Client: My target is a DUF4158 domain-containing protein from Actinomycetes, possibly just one domain of it.

Target sequence: MARTPLDLDELVEHWTLLKDEQGLVSGKRGATRLGFAVVLKFYTQYGRCPRNRAELPGEAVEFVARQVQVPASELDLYDWTGRTVEYLRA

My starting design is an 80-residue minibinder: SPSRRVMRRYLKRQIYNLIGIIIQIDEDYDDTLRRYRAAAGAGADPDEIDALIETLGDYIEFRRHFIRKLERAIRELKAA

Folding the sequences together gives this model.
């Protein structure tokens, strides 16, 4: 399956927060800010929520993290409970 | 420069895609709401409840965002 590194063109095209998207994250902080932003861009590209952290490419998370000024490691603190696939709960 | 026909086709495709995203958000919202109700009824851990509430809020914000995009695309199509 797709497990490829993202090139710069793909990062710019799919993982750049547009001005109105920057407005959506402006009231958020820390893990919530980063998690919201990466999920929003994933939704925009794939038309669904990511099932787990593994679906988020590390390069994309880093690219978004720089834009929202939150360290990428903060995503480890993001509570995926509301978005976690069913078998992880069962 | 792109013809009106090319621009209109692009906008129609964008509208179709945006409608699909909004429908999926509504389905994900409904699923998360069911999970929230079940968890609250079972007395689940407060952190789990808070995460579900946050996710519901995020879907409301996502939906509002994509609706705005859809309205803009429709306005552009009518002008093109």

What is the site like?

Consultant: Target F36, V39, L40 and Y43 form a hydrophobic helical patch, bordered by charged E21, K28 and R83 and the loop around G82. Two binder helices lie against it, the second placing F62 on the patch. Every structure and binding effect here is computed, not measured.

Client: For round one, is R35E, D47N, A51L worth synthesizing for tighter binding?

Consultant: No, it is predicted to bind worse. Binder R35 hydrogen-bonds to the target's T84 backbone, which glutamate could not do as a donor. Binder A51 rests against target D79, which D47 only grazes. The variant has no reliable modelled placement, so its new contacts are unknown.

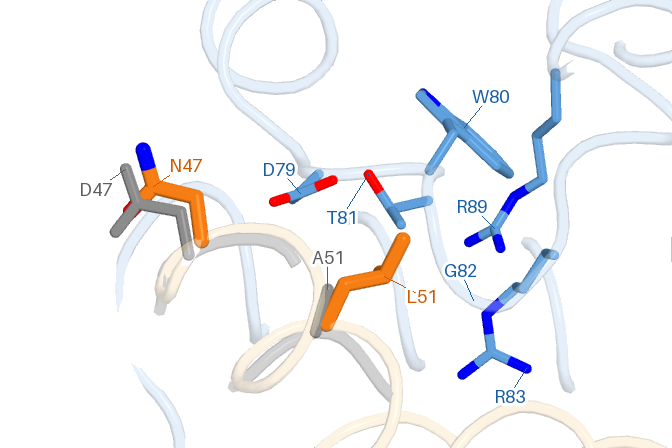
A51L and D47N overlaid on the earlier pose near target D79 and T81, with old side chains gray, new ones orange and target residues blue. These views use one predicted model apiece and draw its polar contacts as dashes; some don't hold up in repeat predictions, and the text doesn't count them.

Client: Does Q24Y, L52K, F62Y, F66Y bind better or worse than the current lead?

Consultant: Much worse, by prediction, with no dependable pose. Binder F62 covers the hydrophobic patch and F66 meets target L40 and T44, while Q24 and L52 are peripheral. With everything changing together, I cannot single out a cause.

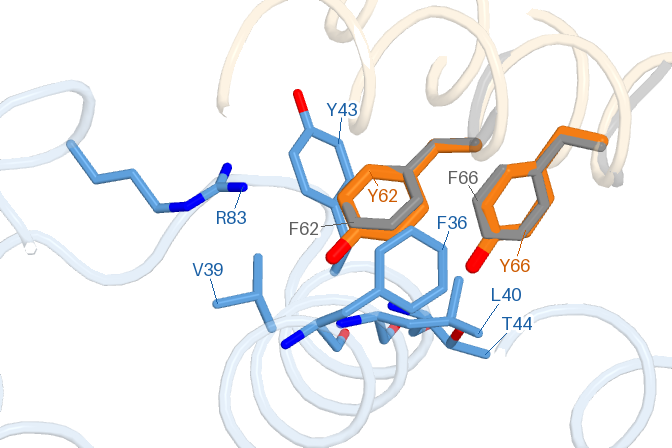
F62Y and F66Y on the earlier pose, beside target F36, L40, Y43 and T44.

Client: Would D28G, A51K, F66L, R68K be a stronger or weaker candidate?

Consultant: Far weaker, the modelling suggests, and its position is uncertain. Glycine removes binder D28's hydrogen bond to target Y43 and may loosen the first helix. Leucine at 66 also offers target L40 less surface.

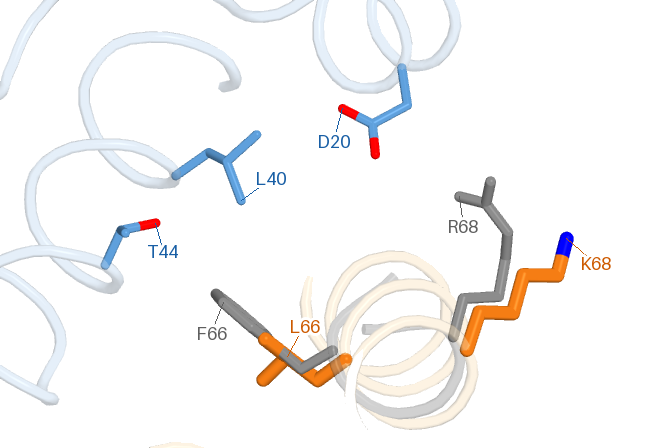
F66L and R68K on the earlier pose, near target D20, L40 and T44.

Client: Do F62N, H65K and R68N together gain affinity?

Consultant: No, predicted affinity falls sharply, and no clear pose emerges. Small, polar asparagine is probably a poor substitute for the ring covering the hydrophobic patch. The binder also gives up H65, which lies against target E21 and L24.

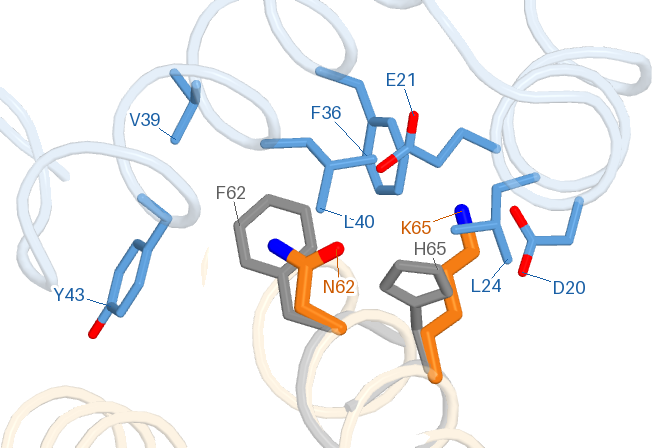
F62N and H65K on the earlier pose, facing target E21, L24, F36 and Y43.

Client: If the binder carried I21V and D58P, would binding get stronger?

Consultant: No, it is expected to weaken greatly, with no settled placement. Proline removes binder D58's salt bridge to target R83 and probably distorts the second helix. Valine shortens a side chain touching target Y43.

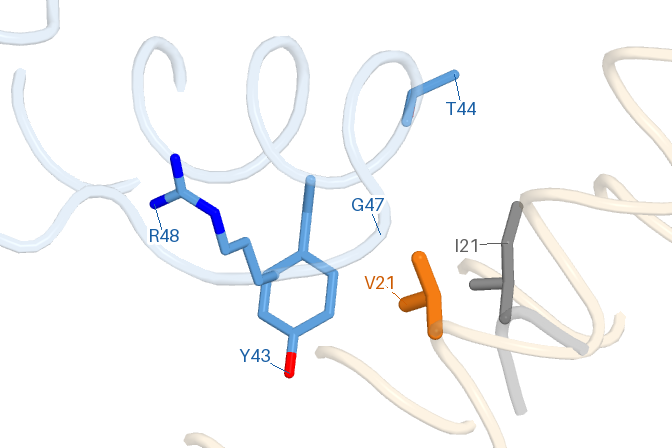
I21V near target Y43, T44 and R48.

Client: Is Q24D, I25F, A51H, F62Y worth making?

Consultant: No, it probably binds much worse, and the model cannot place it reliably. Binder I25 sits against target Y43, with a backbone hydrogen bond to it. A ring there, or at 51 beside the target loop, may crowd the interface.

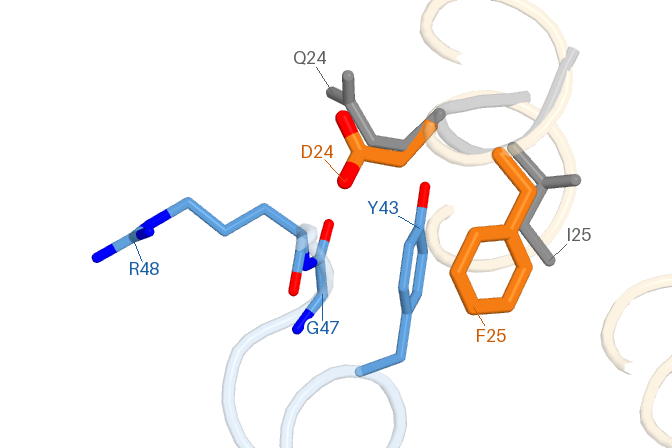
Q24D and I25F on the earlier pose, beside target Y43, G47 and R48.

Client: Should I order I21E, E54Y? Does it bind better or worse?

Consultant: Worse; predicted binding drops steeply and the pose is unresolved. A charge replaces binder I21's hydrophobic contact with target Y43, and tyrosine displaces the glutamate that hydrogen-bonds to target T32. Either could hurt.

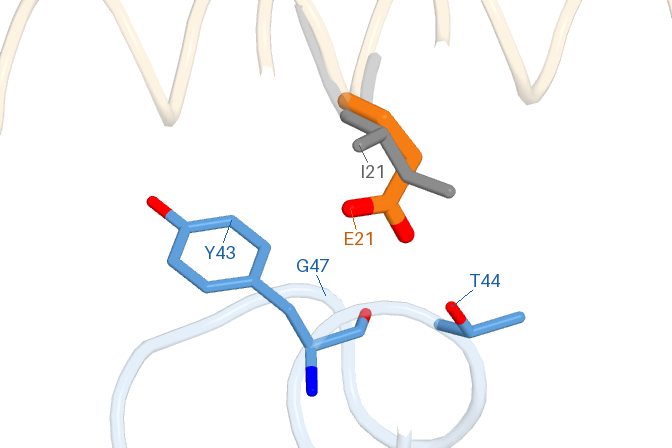
I21E on the earlier pose, near target Y43 and T44.

Client: Is I25E, D58E, H65Y a stronger or weaker candidate?

Consultant: Weaker, on these predictions, without a trustworthy pose. Binder 58 keeps its charge but lengthens, and 65 grows beside target E21 and L24. I suspect the charge at binder 25 suits the ring of target Y43 poorly.

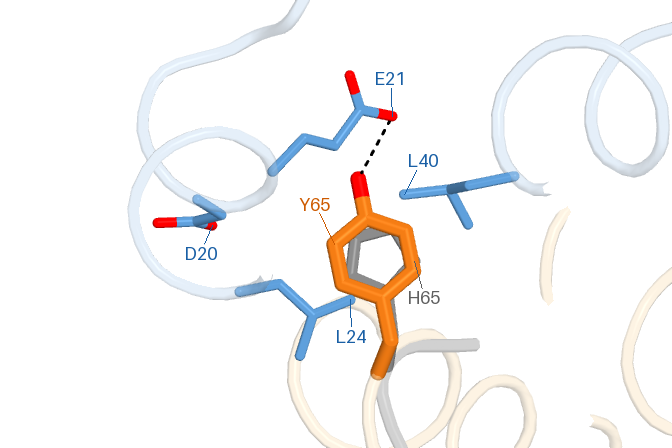
H65Y near target D20, E21, L24 and L40.

Client: Is I25L, R35H, E48S, R72S a gain in affinity?

Consultant: Yes, a large predicted gain, making it the current lead. Binder L25 keeps isoleucine's contacts with target Y43. H35 trades the hydrogen bond to target T84 for contact with Y87. S48 largely lets go of target T81, and S72 loses a faint touch on D20. Leucine favors helices, which may help, but these contacts do not explain the size of the gain.

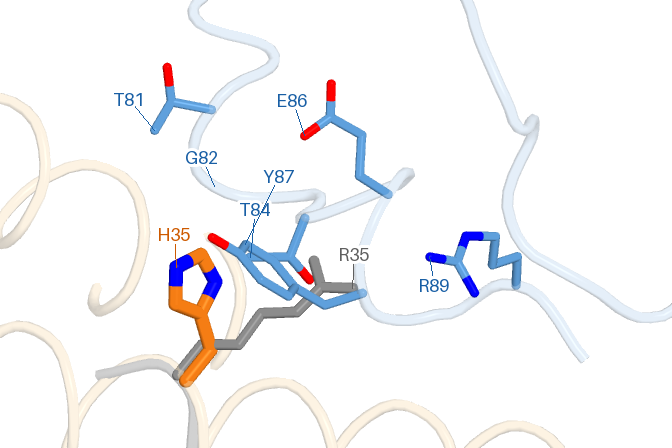
R35H near target T84, E86 and Y87.

Client: Would adding L25R and F62Y strengthen binding?

Consultant: No, modelled binding weakens severely, leaving no credible pose. Arginine puts a long, charged side chain where binder L25 meets target Y43, and tyrosine adds a hydroxyl at the patch. This round alone cannot separate them.

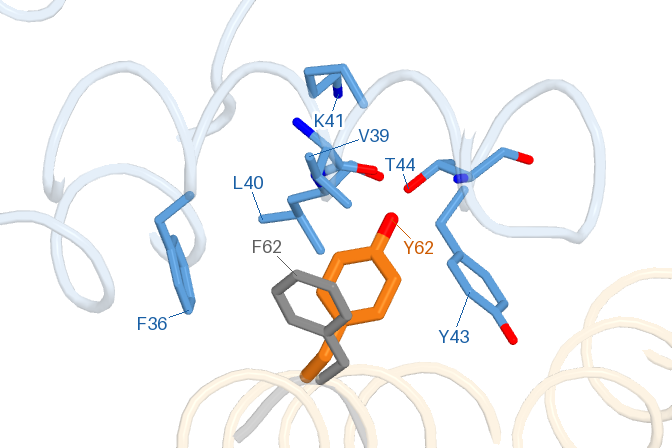
F62Y on the earlier pose, against target F36, V39, L40 and Y43.

Client: Is E61I, F62Y worth synthesizing?

Consultant: Yes, it is predicted to bind better and becomes the current lead. Binder Y62 keeps the patch contacts and adds a hydrogen bond to the target's F36 backbone. I61 gives up the salt bridge to target K28 but lies against L24 as well as F36, suiting their hydrophobic surfaces. Binder E54 leaves target T32 and joins D58 in pairing with K28, while binder T55 gains a hydrogen bond to R83. Since tyrosine fits here, L25R looks the likelier culprit in the previous round.

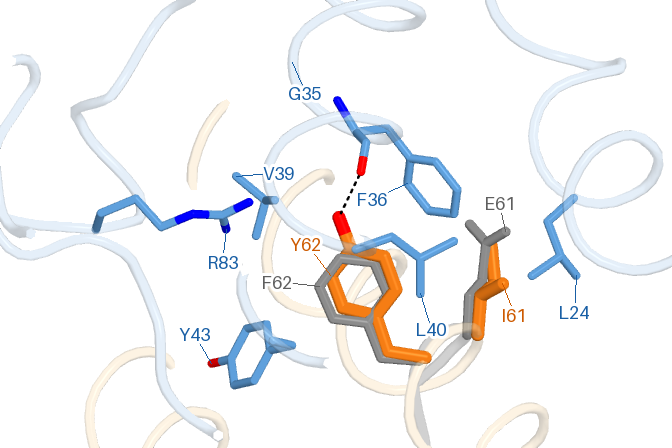
F62Y and E61I against target L24, F36, V39, L40 and Y43.

Client: Does D47S, H65F bind better or worse than the current lead?

Consultant: Worse; predicted binding drops. Binder F65 touches more of the target, adding D20 and L40, but loses histidine's hydrogen bond to E21. Binder T55's bond to target R83 also goes, while 47 still just brushes D79. I infer that this acidic edge prefers a polar partner to extra hydrophobic surface.

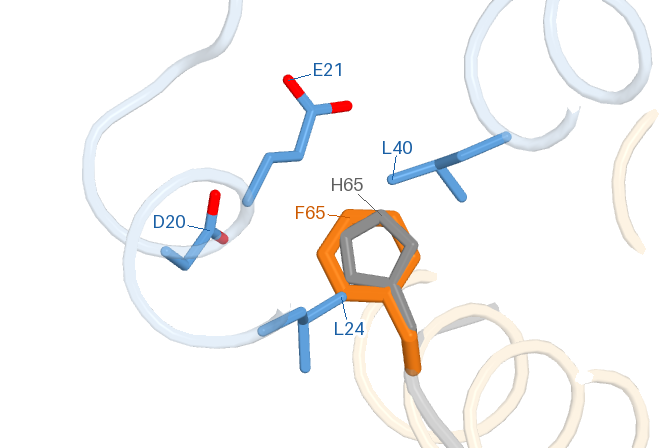
H65F beside target D20, E21, L24 and L40.

Client: Would T32Q, T55E, I61L, F66H be stronger or weaker?

Consultant: Much weaker in the model, which finds no firm placement. Binder T32 hydrogen-bonds to the target's G82 backbone and T55 lies against G82 and R83, so longer side chains may crowd that loop. Histidine at 66 also brings polarity to target L40 and Y43.

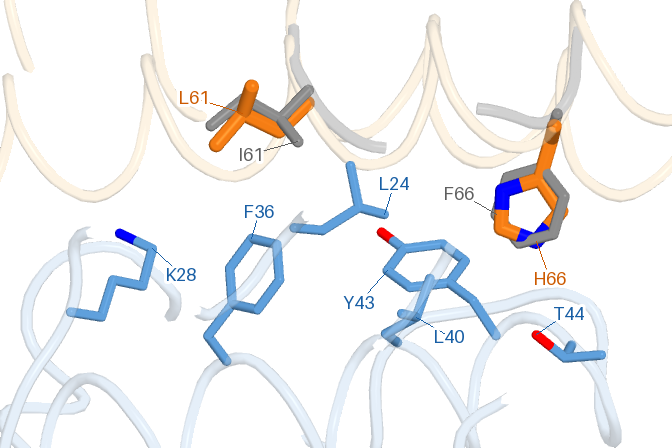
F66H and I61L on the earlier pose, near target L24, F36, L40 and Y43.

Client: Does A51H, E54K gain affinity?

Consultant: No, computed affinity falls a long way, with the pose in doubt. Lysine turns binder E54's salt bridge with target K28 into a likely repulsion, and histidine adds bulk beside target D79.

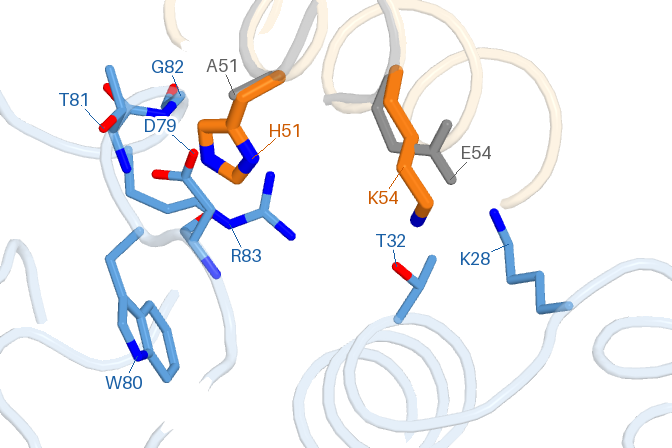
A51H and E54K on the earlier pose, near target K28, T32, D79 and R83.

Client: With N17R and T55A, would binding get stronger?

Consultant: Yes, it is predicted to strengthen, so both join the current lead. Binder N17 has no lasting contact, whereas the longer arginine hydrogen-bonds to the target's T44 backbone. A55 still touches target R83 but loses the hydrogen bond, which therefore seems dispensable. Alanine's small size and helix preference may compensate.

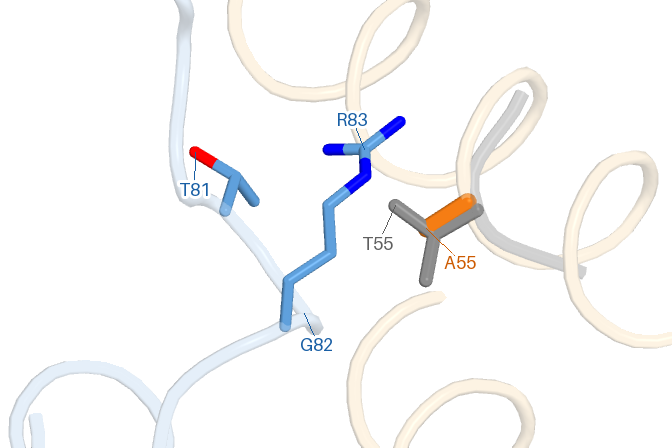
T55A beside target T81, G82 and R83.

Client: Is D31A, T32S, H35L worth making?

Consultant: Yes, predicted binding improves, and this becomes the current lead. Binder A31 contacts target L88, which aspartate only skims, and L35 shifts from target Y87 to L88. That hydrophobic pairing plausibly outweighs losing binder 32's hydrogen bond to target G82 and A51's contact with D79.

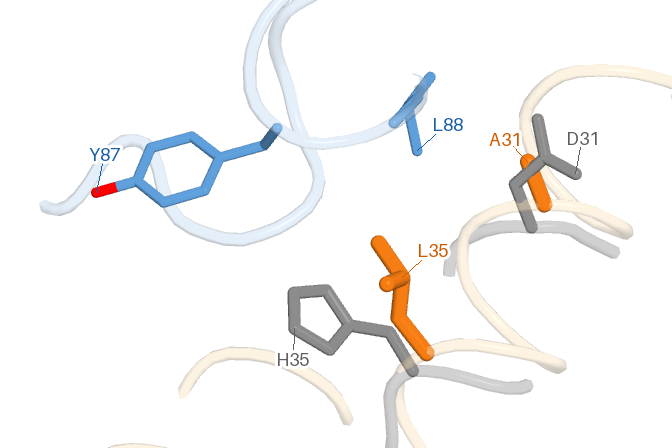
H35L and D31A beside target Y87 and L88.

Client: Does L35K, I61W bind better or worse?

Consultant: Far worse, according to the prediction, with no convincing pose. Lysine brings a charge to target L88, and tryptophan may be too large for the space binder I61 fills against target L24 and F36.

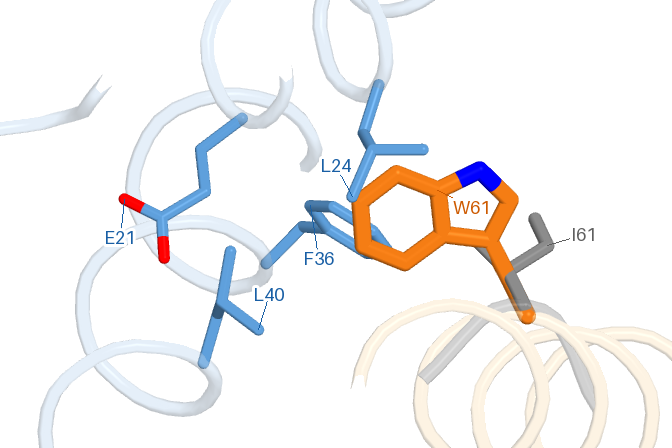
I61W on the earlier pose, near target L24, F36 and L40.

Client: Is E54Q, D58Q, I61K, K69L a stronger or weaker candidate?

Consultant: Much weaker, as modelled, and it cannot be placed with confidence. Binder E54 and K69 make only slight contact, but D58 pairs with target K28. Neutralizing the acids and replacing hydrophobic I61 with lysine probably makes this face too positive for target K28 and R83.

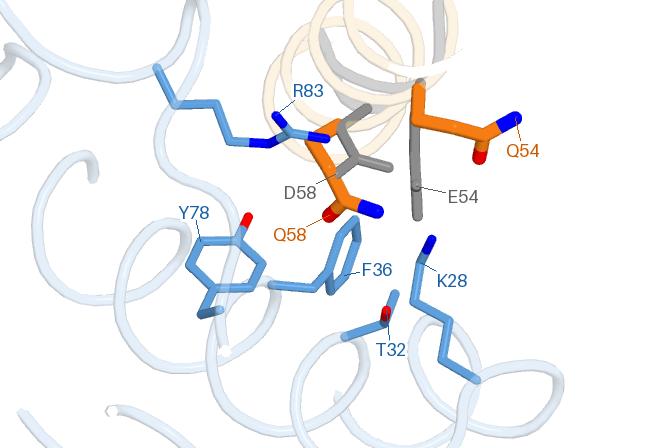
D58Q and E54Q on the earlier pose, near target K28, F36 and R83.

Client: Which design comes out best overall?

Consultant: The one from round sixteen, predicted to bind far better than the start, with a confidently modelled interface. It carries N17R, I25L, D31A, T32S, R35L, E48S, T55A, E61I, F62Y and R72S.

Final sequence: SPSRRVMRRYLKRQIYRLIGIIIQLDEDYDASLRLYRAAAGAGADPDSIDALIEALGDYIIYRRHFIRKLESAIRELKAA

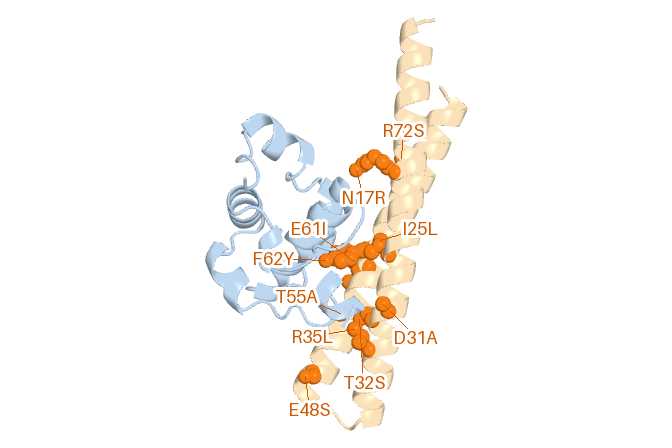
The final complex, target pale blue and binder pale orange, with side chains that differ from the start as orange spheres.

Client: What does this target want from a binder?

Consultant: The predictions favor a hydrophobic center: binder Y62 on the F36, V39, L40 and Y43 patch with its backbone hydrogen bond, flanked by I61 and F66. Aliphatic binder residues at 21 and 25 cover target T44 and Y43, and those at 31 and 35 meet L88.

Around that, they favor polar partners: binder D58 for target K28, H65 for E21, D28 for Y43 and R17 for the T44 backbone. Small side chains at binder 51 and 55 suit the stretch from target T81 to R83.

They argue against charges at binder 21 and 25, lysine near target K28, bulk at binder 51, proline within the helix and giving up the ring at 62. Substitutions always come in groups here, so each single-position preference remains an inference.